The target is a CENP-V/GFA domain-containing protein from Rhodobacterales.

Target sequence: MSELRTGGCLCGAVRFSARVEAGLQACHCRQCQQWTGGGPLFVAHVAEMQITQGEDALHSYHASHWGERITCATCGSTLWWKMQGKPTRGVAAGLLDDQAGLTVTEEIFVDYRPDWLPAFEGATQSTEAQEEAKLRAYLEREST

Starting nanobody, numbered sequentially along the chain: EVQLVESGGGLVQAGGSLRLSCVASGIIIEDLRMAWYRQPPGNERDWVATIVGENTTYADSVKGRFTVSRDNAKNTLYLQMNSLEPEDTATYYCWDWFFQIWGQGTLVTVSS

All structures and binding changes described here are computed predictions, not laboratory measurements.

Step 1 applies L32W+W97I to the starting design, and predicted binding is far weaker. Originally, binder L32 in CDR1 rests against target Y138 and R141, while W97 in CDR3 lies against target H45, W81 and T88. The variant cannot be placed reliably on the target. Isoleucine may be too small to replace the indole ring, or tryptophan too bulky at 32, but the two effects cannot be separated. The starting design remains the current lead.

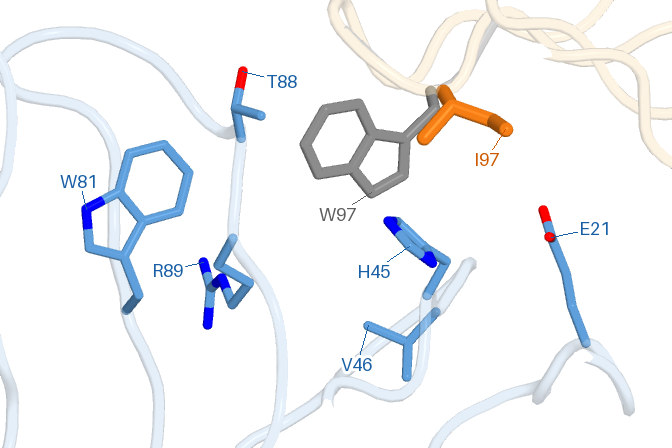
W97I overlaid on the earlier pose, with the old side chain gray, the new one orange, and target E21, H45, V46, W81, T88 and R89 blue. The close-ups each come from a single predicted structure, whose polar contacts are dashed; some don't hold up in repeat predictions, and the text doesn't count them.

Step 2, I28P+L32S, ranks about level with the current lead. Serine at 32 only grazes target Y138, but proline at 28 settles against Y138 and R141, where isoleucine hardly reached R141. Binder F99 also gains contact with Y138. Packing lost at one position is plausibly recovered at others, and neither edit is kept.

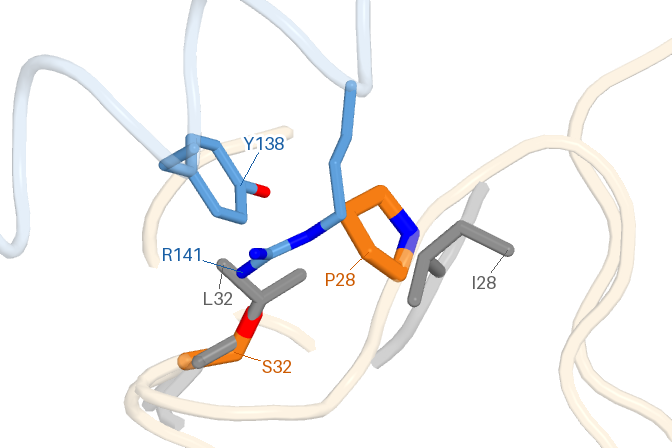
I28P+L32S beside target Y138 and R141.

In step 3, D31F+F99L, the modelled interface improves. Binder D31 in CDR1 has no stable partner, whereas phenylalanine there leans on K134 and A137 in a target helix. Position 99 in CDR3 makes only glancing contact before and after, and neighbouring F98 gains contact with target T88. A ring covering alanine and the hydrocarbon stem of lysine could explain the gain, although neither edit is tested alone. Both enter the current lead.

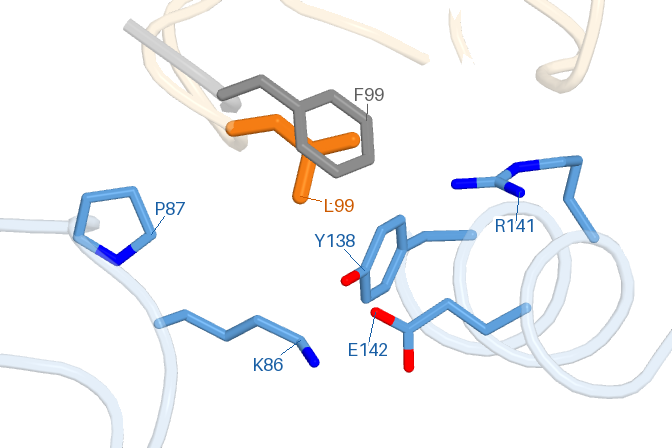
F99L with target K86, P87, Y138, R141 and E142.

Step 4 makes the single edit W97G, which is predicted to impair binding severely. In the current lead, W97 fits against target H45, W81, T88 and R89 and hydrogen-bonds to the R89 backbone. With glycine, no dependable pose emerges. Removing the whole side chain probably leaves a gap at the interface and may also loosen CDR3. Tryptophan stays.

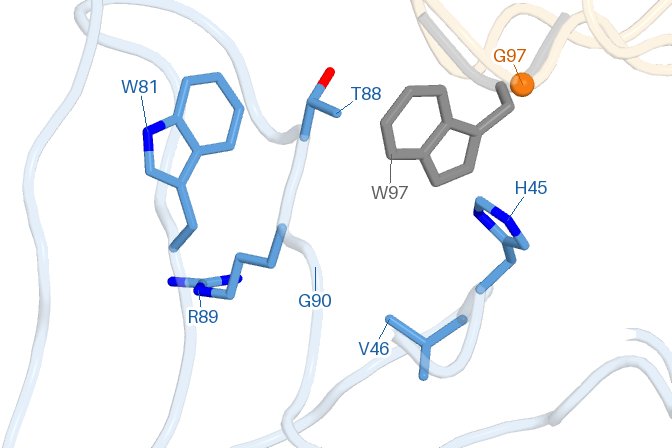
W97G among target H45, V46, W81, T88, R89 and G90.

With F31Y in step 5, predicted binding is essentially unchanged. Tyrosine sits against target K134 and A137 just as phenylalanine does, so its added hydroxyl appears neither to help nor to hinder. The current lead keeps F31.

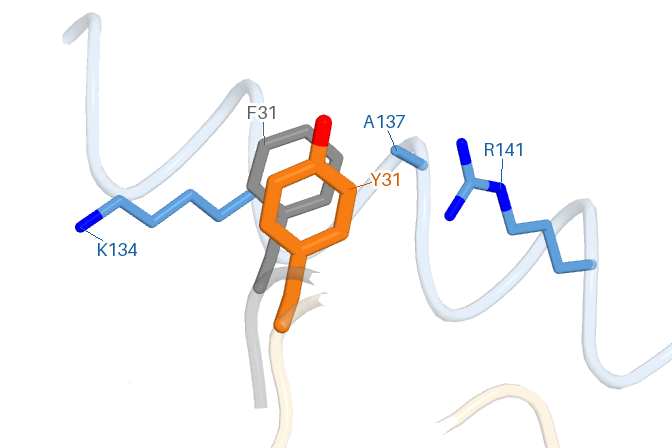
F31Y next to target K134, A137 and R141.

Step 6 tries G26K+N55S, and the ranking hardly moves. The backbone hydrogen bond from binder G26 to target R141 gives way to a faint contact with S143. In CDR2, serine stays against target T124 but lacks the asparagine's hydrogen bond to the T105 backbone, and binder T57 loses its packing against T105. These losses do not explain the neutral result. The pair is not adopted.

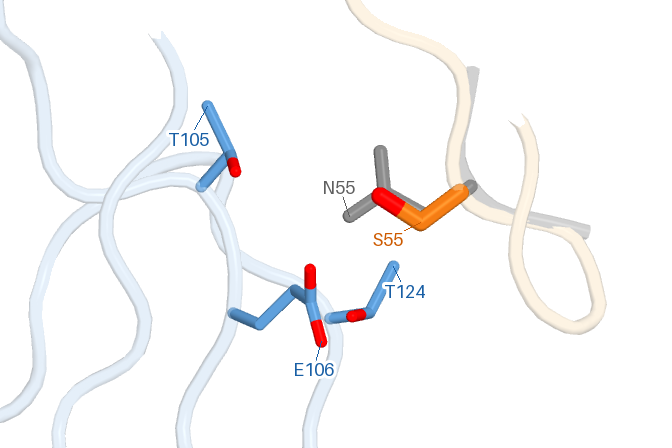
N55S near target T105, E106 and T124.

Step 7, W97N+L99T, ranks lower than the current lead. The broad contact of W97 shrinks to a backbone hydrogen bond between asparagine and target T88. Position 99 remains at the fringe, and binder F98 no longer rests on T88. Loss of the indole is the likelier cause, given the glycine result, though L99T may also matter. Both edits are dropped.

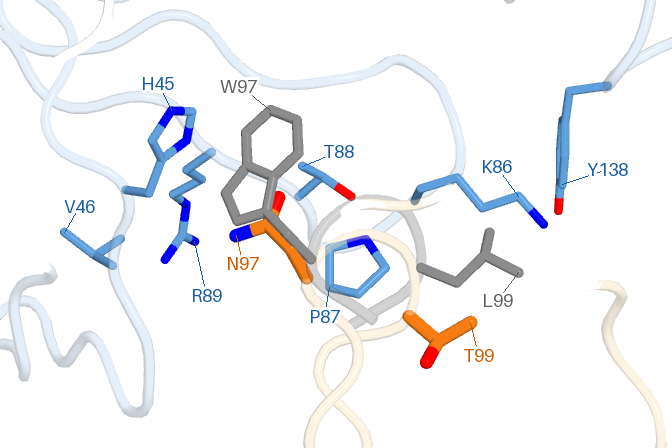
W97N+L99T with target H45, V46, K86, P87, T88, R89 and Y138.

In step 8, R33K+Q100V, the modelled interface deteriorates sharply. Binder R33 in CDR1 forms salt bridges with target E21 and E106, and both touches and hydrogen-bonds to H45. Binder Q100 lies against target P87. The variant has no trustworthy pose. Lysine keeps the charge but lacks the flat, branched guanidinium group that may be needed to span both glutamates, although valine could share the blame. The current lead stands.

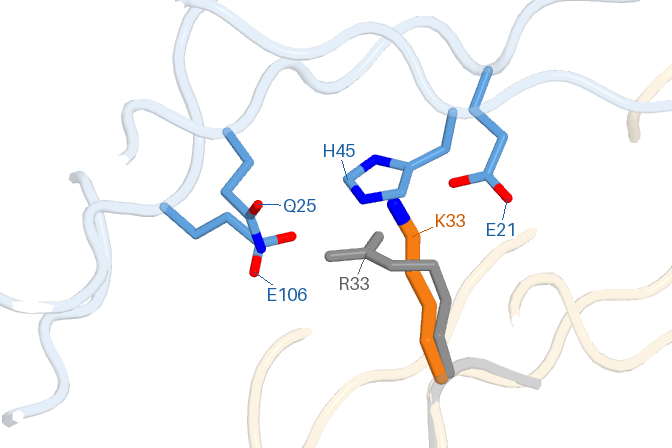
R33K superimposed on the earlier pose, with target E21, Q25, H45 and E106.

Step 9 tests R33N alone, and it ranks far lower. Asparagine is shorter than arginine and neutral, so it cannot reproduce the salt bridges to target E21 and E106, and the binder's placement becomes uncertain. Here the loss belongs to position 33 alone, which suggests that arginine anchors the complex. R33 is retained.

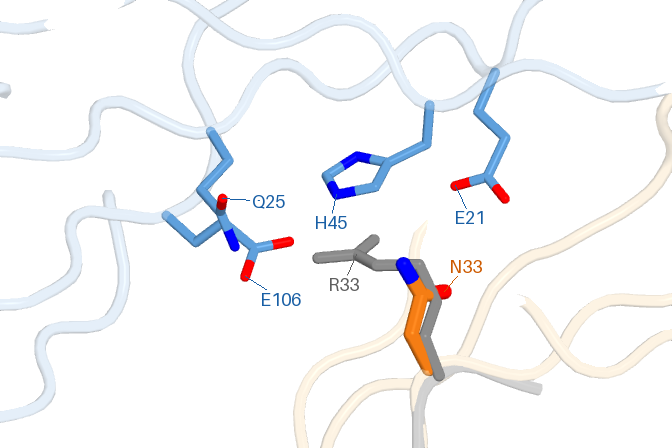
R33N set on the earlier pose, beside target E21, Q25, H45 and E106.

Q100L, in step 10, is predicted to impair binding. Leucine meets target P87 as glutamine does, but nearby binder F98 loses its contact with target T88. A hydrophobic side chain beside proline looks reasonable, yet its branched shape may nudge CDR3 out of position. The edit is discarded.

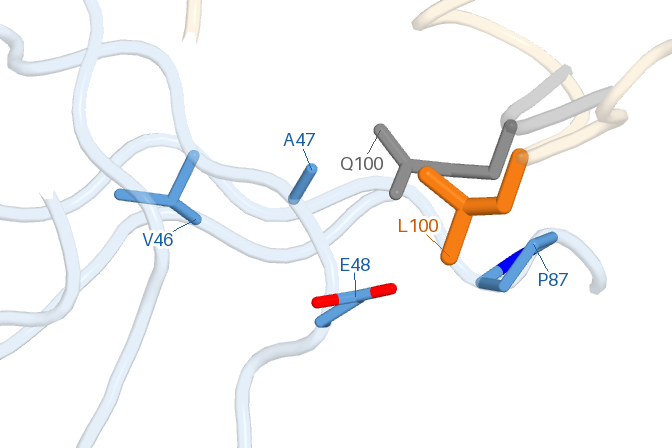
Q100L with target V46, A47, E48 and P87.

Step 11 combines R33S+L99Q, and predicted binding is much weaker. Binder L99 only skims target K86, P87 and R141, whereas R33 holds E21, E106 and H45. No convincing complex is found for the variant. Serine's lack of reach and charge probably dominates, in line with R33N, and neither edit goes forward.

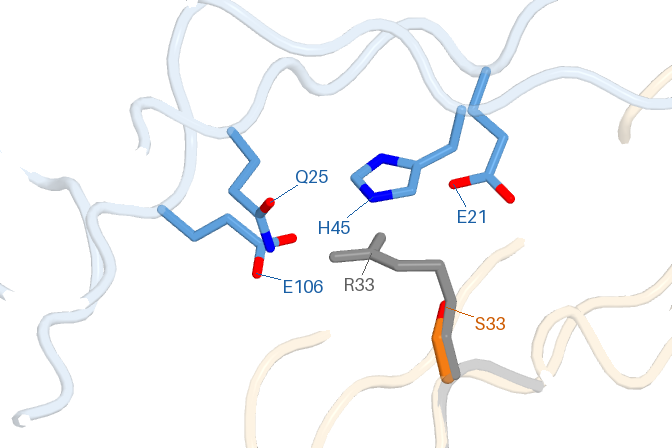
R33S overlaid on the earlier pose, with target E21, Q25, H45 and E106.

Step 12 combines I28D+F31Q, and predicted binding is stronger. Aspartate at 28 has no lasting contact, where isoleucine brushed target R141. At 31, the ring's packing against target K134 and A137 is replaced by a backbone hydrogen bond to K134.

The binder also moves on the target. Its L32 now meets K134, R33 hydrogen-bonds to the backbone of target G23, and framework Y37 hydrogen-bonds to target E21. In exchange, binder E44 loses its packing against target R19, and binder R45 gives up a backbone hydrogen bond to R19 and a salt bridge to target E48. The gain may come from this reseating more than from either new side chain. Both edits join the current lead.

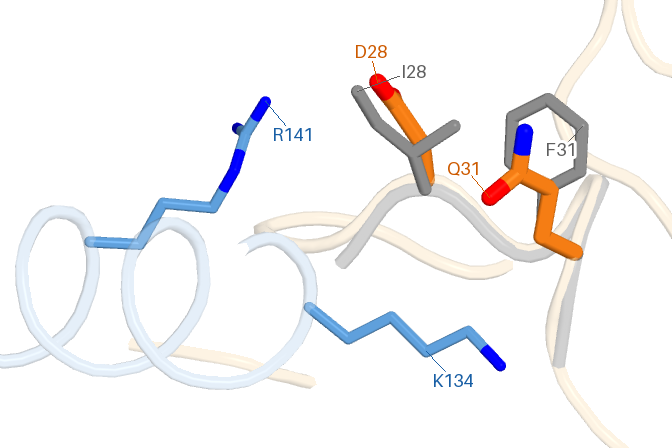
I28D+F31Q near target K134 and R141, with the previous binder superimposed on the new pose.

Step 13, Q31D+W97Y, ranks far lower. In the current lead, W97 hydrogen-bonds to target E21 and nestles among E21, H45, V46, A47 and T88. Tyrosine keeps only H45 and T88 of these, adding a hydrogen bond to the R89 backbone, while aspartate at 31 loses the bond to target K134. The binder moves again, bringing its D28 to target R141 and its R45 to target R19, but surrendering the contacts that L32, R33 and Y37 have just gained. A smaller aromatic ring may not replace tryptophan, though Q31D could contribute. The pair is rejected.

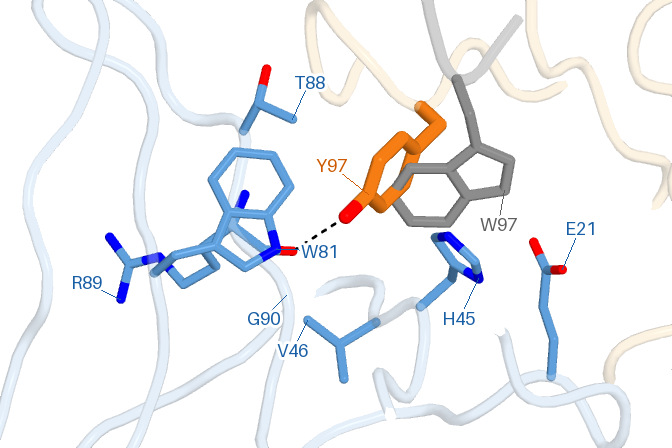
W97Y among target E21, H45, V46, W81, T88, R89 and G90.

With R33W+T57L in step 14, the modelled interface deteriorates badly. R33 links target E21, E106, H45 and the G23 backbone, while binder T57 in CDR2 only grazes G23 and T105. The variant yields no reliable pose. Tryptophan is large but uncharged, so size alone seems a poor substitute for arginine, although the effect of T57L is not isolated. The current lead is unchanged.

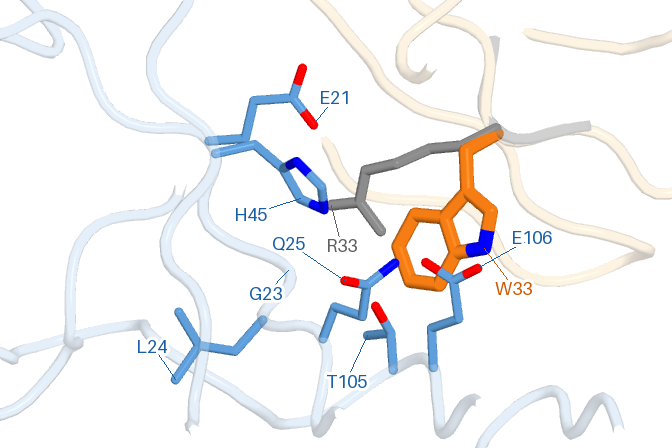
R33W placed on the earlier pose, with target E21, G23, L24, Q25, H45, T105 and E106.

Step 15 introduces F98E, which is predicted to improve binding. Phenylalanine at this CDR3 position lies against target K134, L135 and Y138. Glutamate keeps only the K134 contact and comes close to the like-charged target E131, while framework D60 gains a backbone hydrogen bond to target E3. A negative charge near lysine may help, but no salt bridge appears there, and the local contacts do not readily explain the gain. F98E is carried into the current lead.

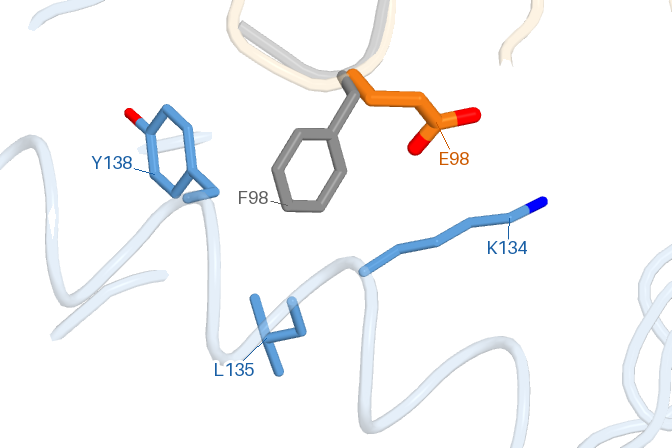
F98E beside target K134, L135 and Y138.

In step 16, T57K+I101V, predicted binding is far weaker. Both original residues are peripheral, with binder T57 just reaching target G23 and T105, and I101 in CDR3 just reaching target R141. Even so, the variant cannot be positioned with confidence. A long, charged lysine might crowd the target loops, but such light contacts leave the size of the loss unexplained. Neither edit is kept.

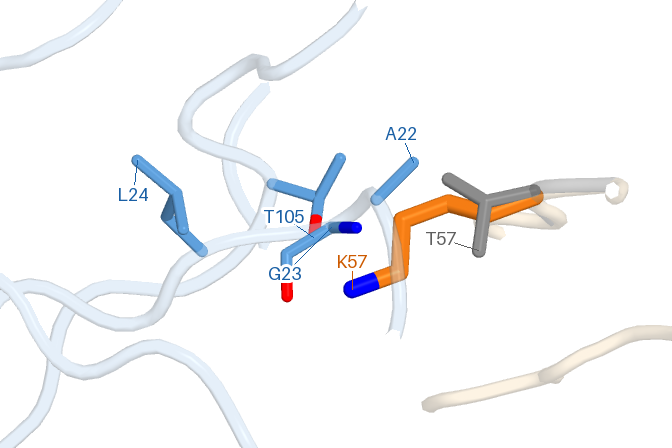
T57K overlaid on the earlier pose, near target A22, G23, L24 and T105.

Step 17, R33Q, ranks far below the current lead. Glutamine can donate hydrogen bonds, but it has no charge to sustain arginine's salt bridges with target E21 and E106, and no credible pose results. Polarity alone appears insufficient at this position, so arginine stays.

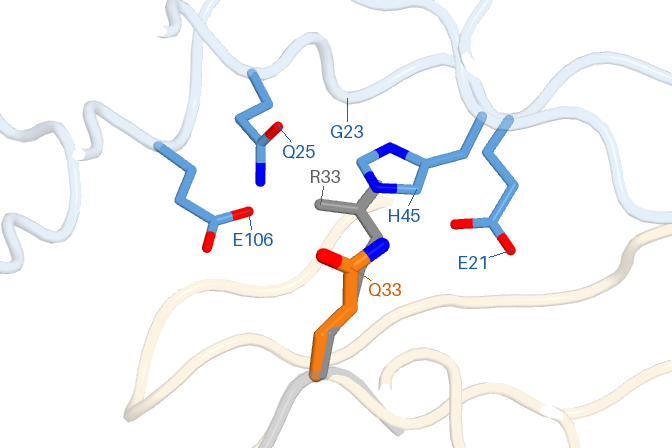
R33Q superimposed on the earlier pose, with target E21, G23, Q25, H45 and E106.

The best design is the one from step 15. It differs from the starting nanobody by I28D+D31Q+F98E+F99L, ranks far higher, and has a confidently predicted interface.

Final sequence: EVQLVESGGGLVQAGGSLRLSCVASGIDIEQLRMAWYRQPPGNERDWVATIVGENTTYADSVKGRFTVSRDNAKNTLYLQMNSLEPEDTATYYCWDWELQIWGQGTLVTVSS

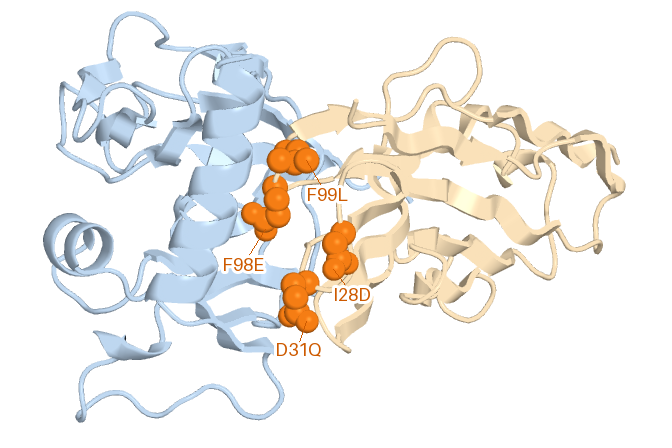
The whole final complex, with the target pale blue, the binder pale orange, and side chains that differ from the start as orange spheres.

Against this target, the predictions favor a binder built around R33 and W97. Position 33 calls for arginine, which pairs with target E21 and E106 while contacting H45 and the G23 backbone. Position 97 calls for tryptophan, which covers target H45, V46, A47 and T88 and hydrogen-bonds to E21. Binder Y37 and T50 also donate hydrogen bonds to E21, making that glutamate the polar centre of the modelled site. Glutamine is preferred to leucine at binder position 100, and in the final model it hydrogen-bonds to target T88.

Around this core, acidic binder residues meet target arginines, with E44 and D46 at R19 and E1 at R141, although no edit tests those pairs. The predicted gains come from the CDR1 and CDR3 positions near the target helix bearing K134, A137, Y138 and R141. There the favored combination is polar D28, Q31 and E98 with hydrophobic L99, which ends up against A137, Y138 and R141. Of those four, only E98 is shown to help the prediction on its own.

The predictions argue against replacing R33 or W97, since every variant that does so ranks lower, including the paired edits that keep a positive charge or an aromatic ring. They also disfavor Q100L and the pair T57K+I101V, so a position with little contact is not necessarily safe to change.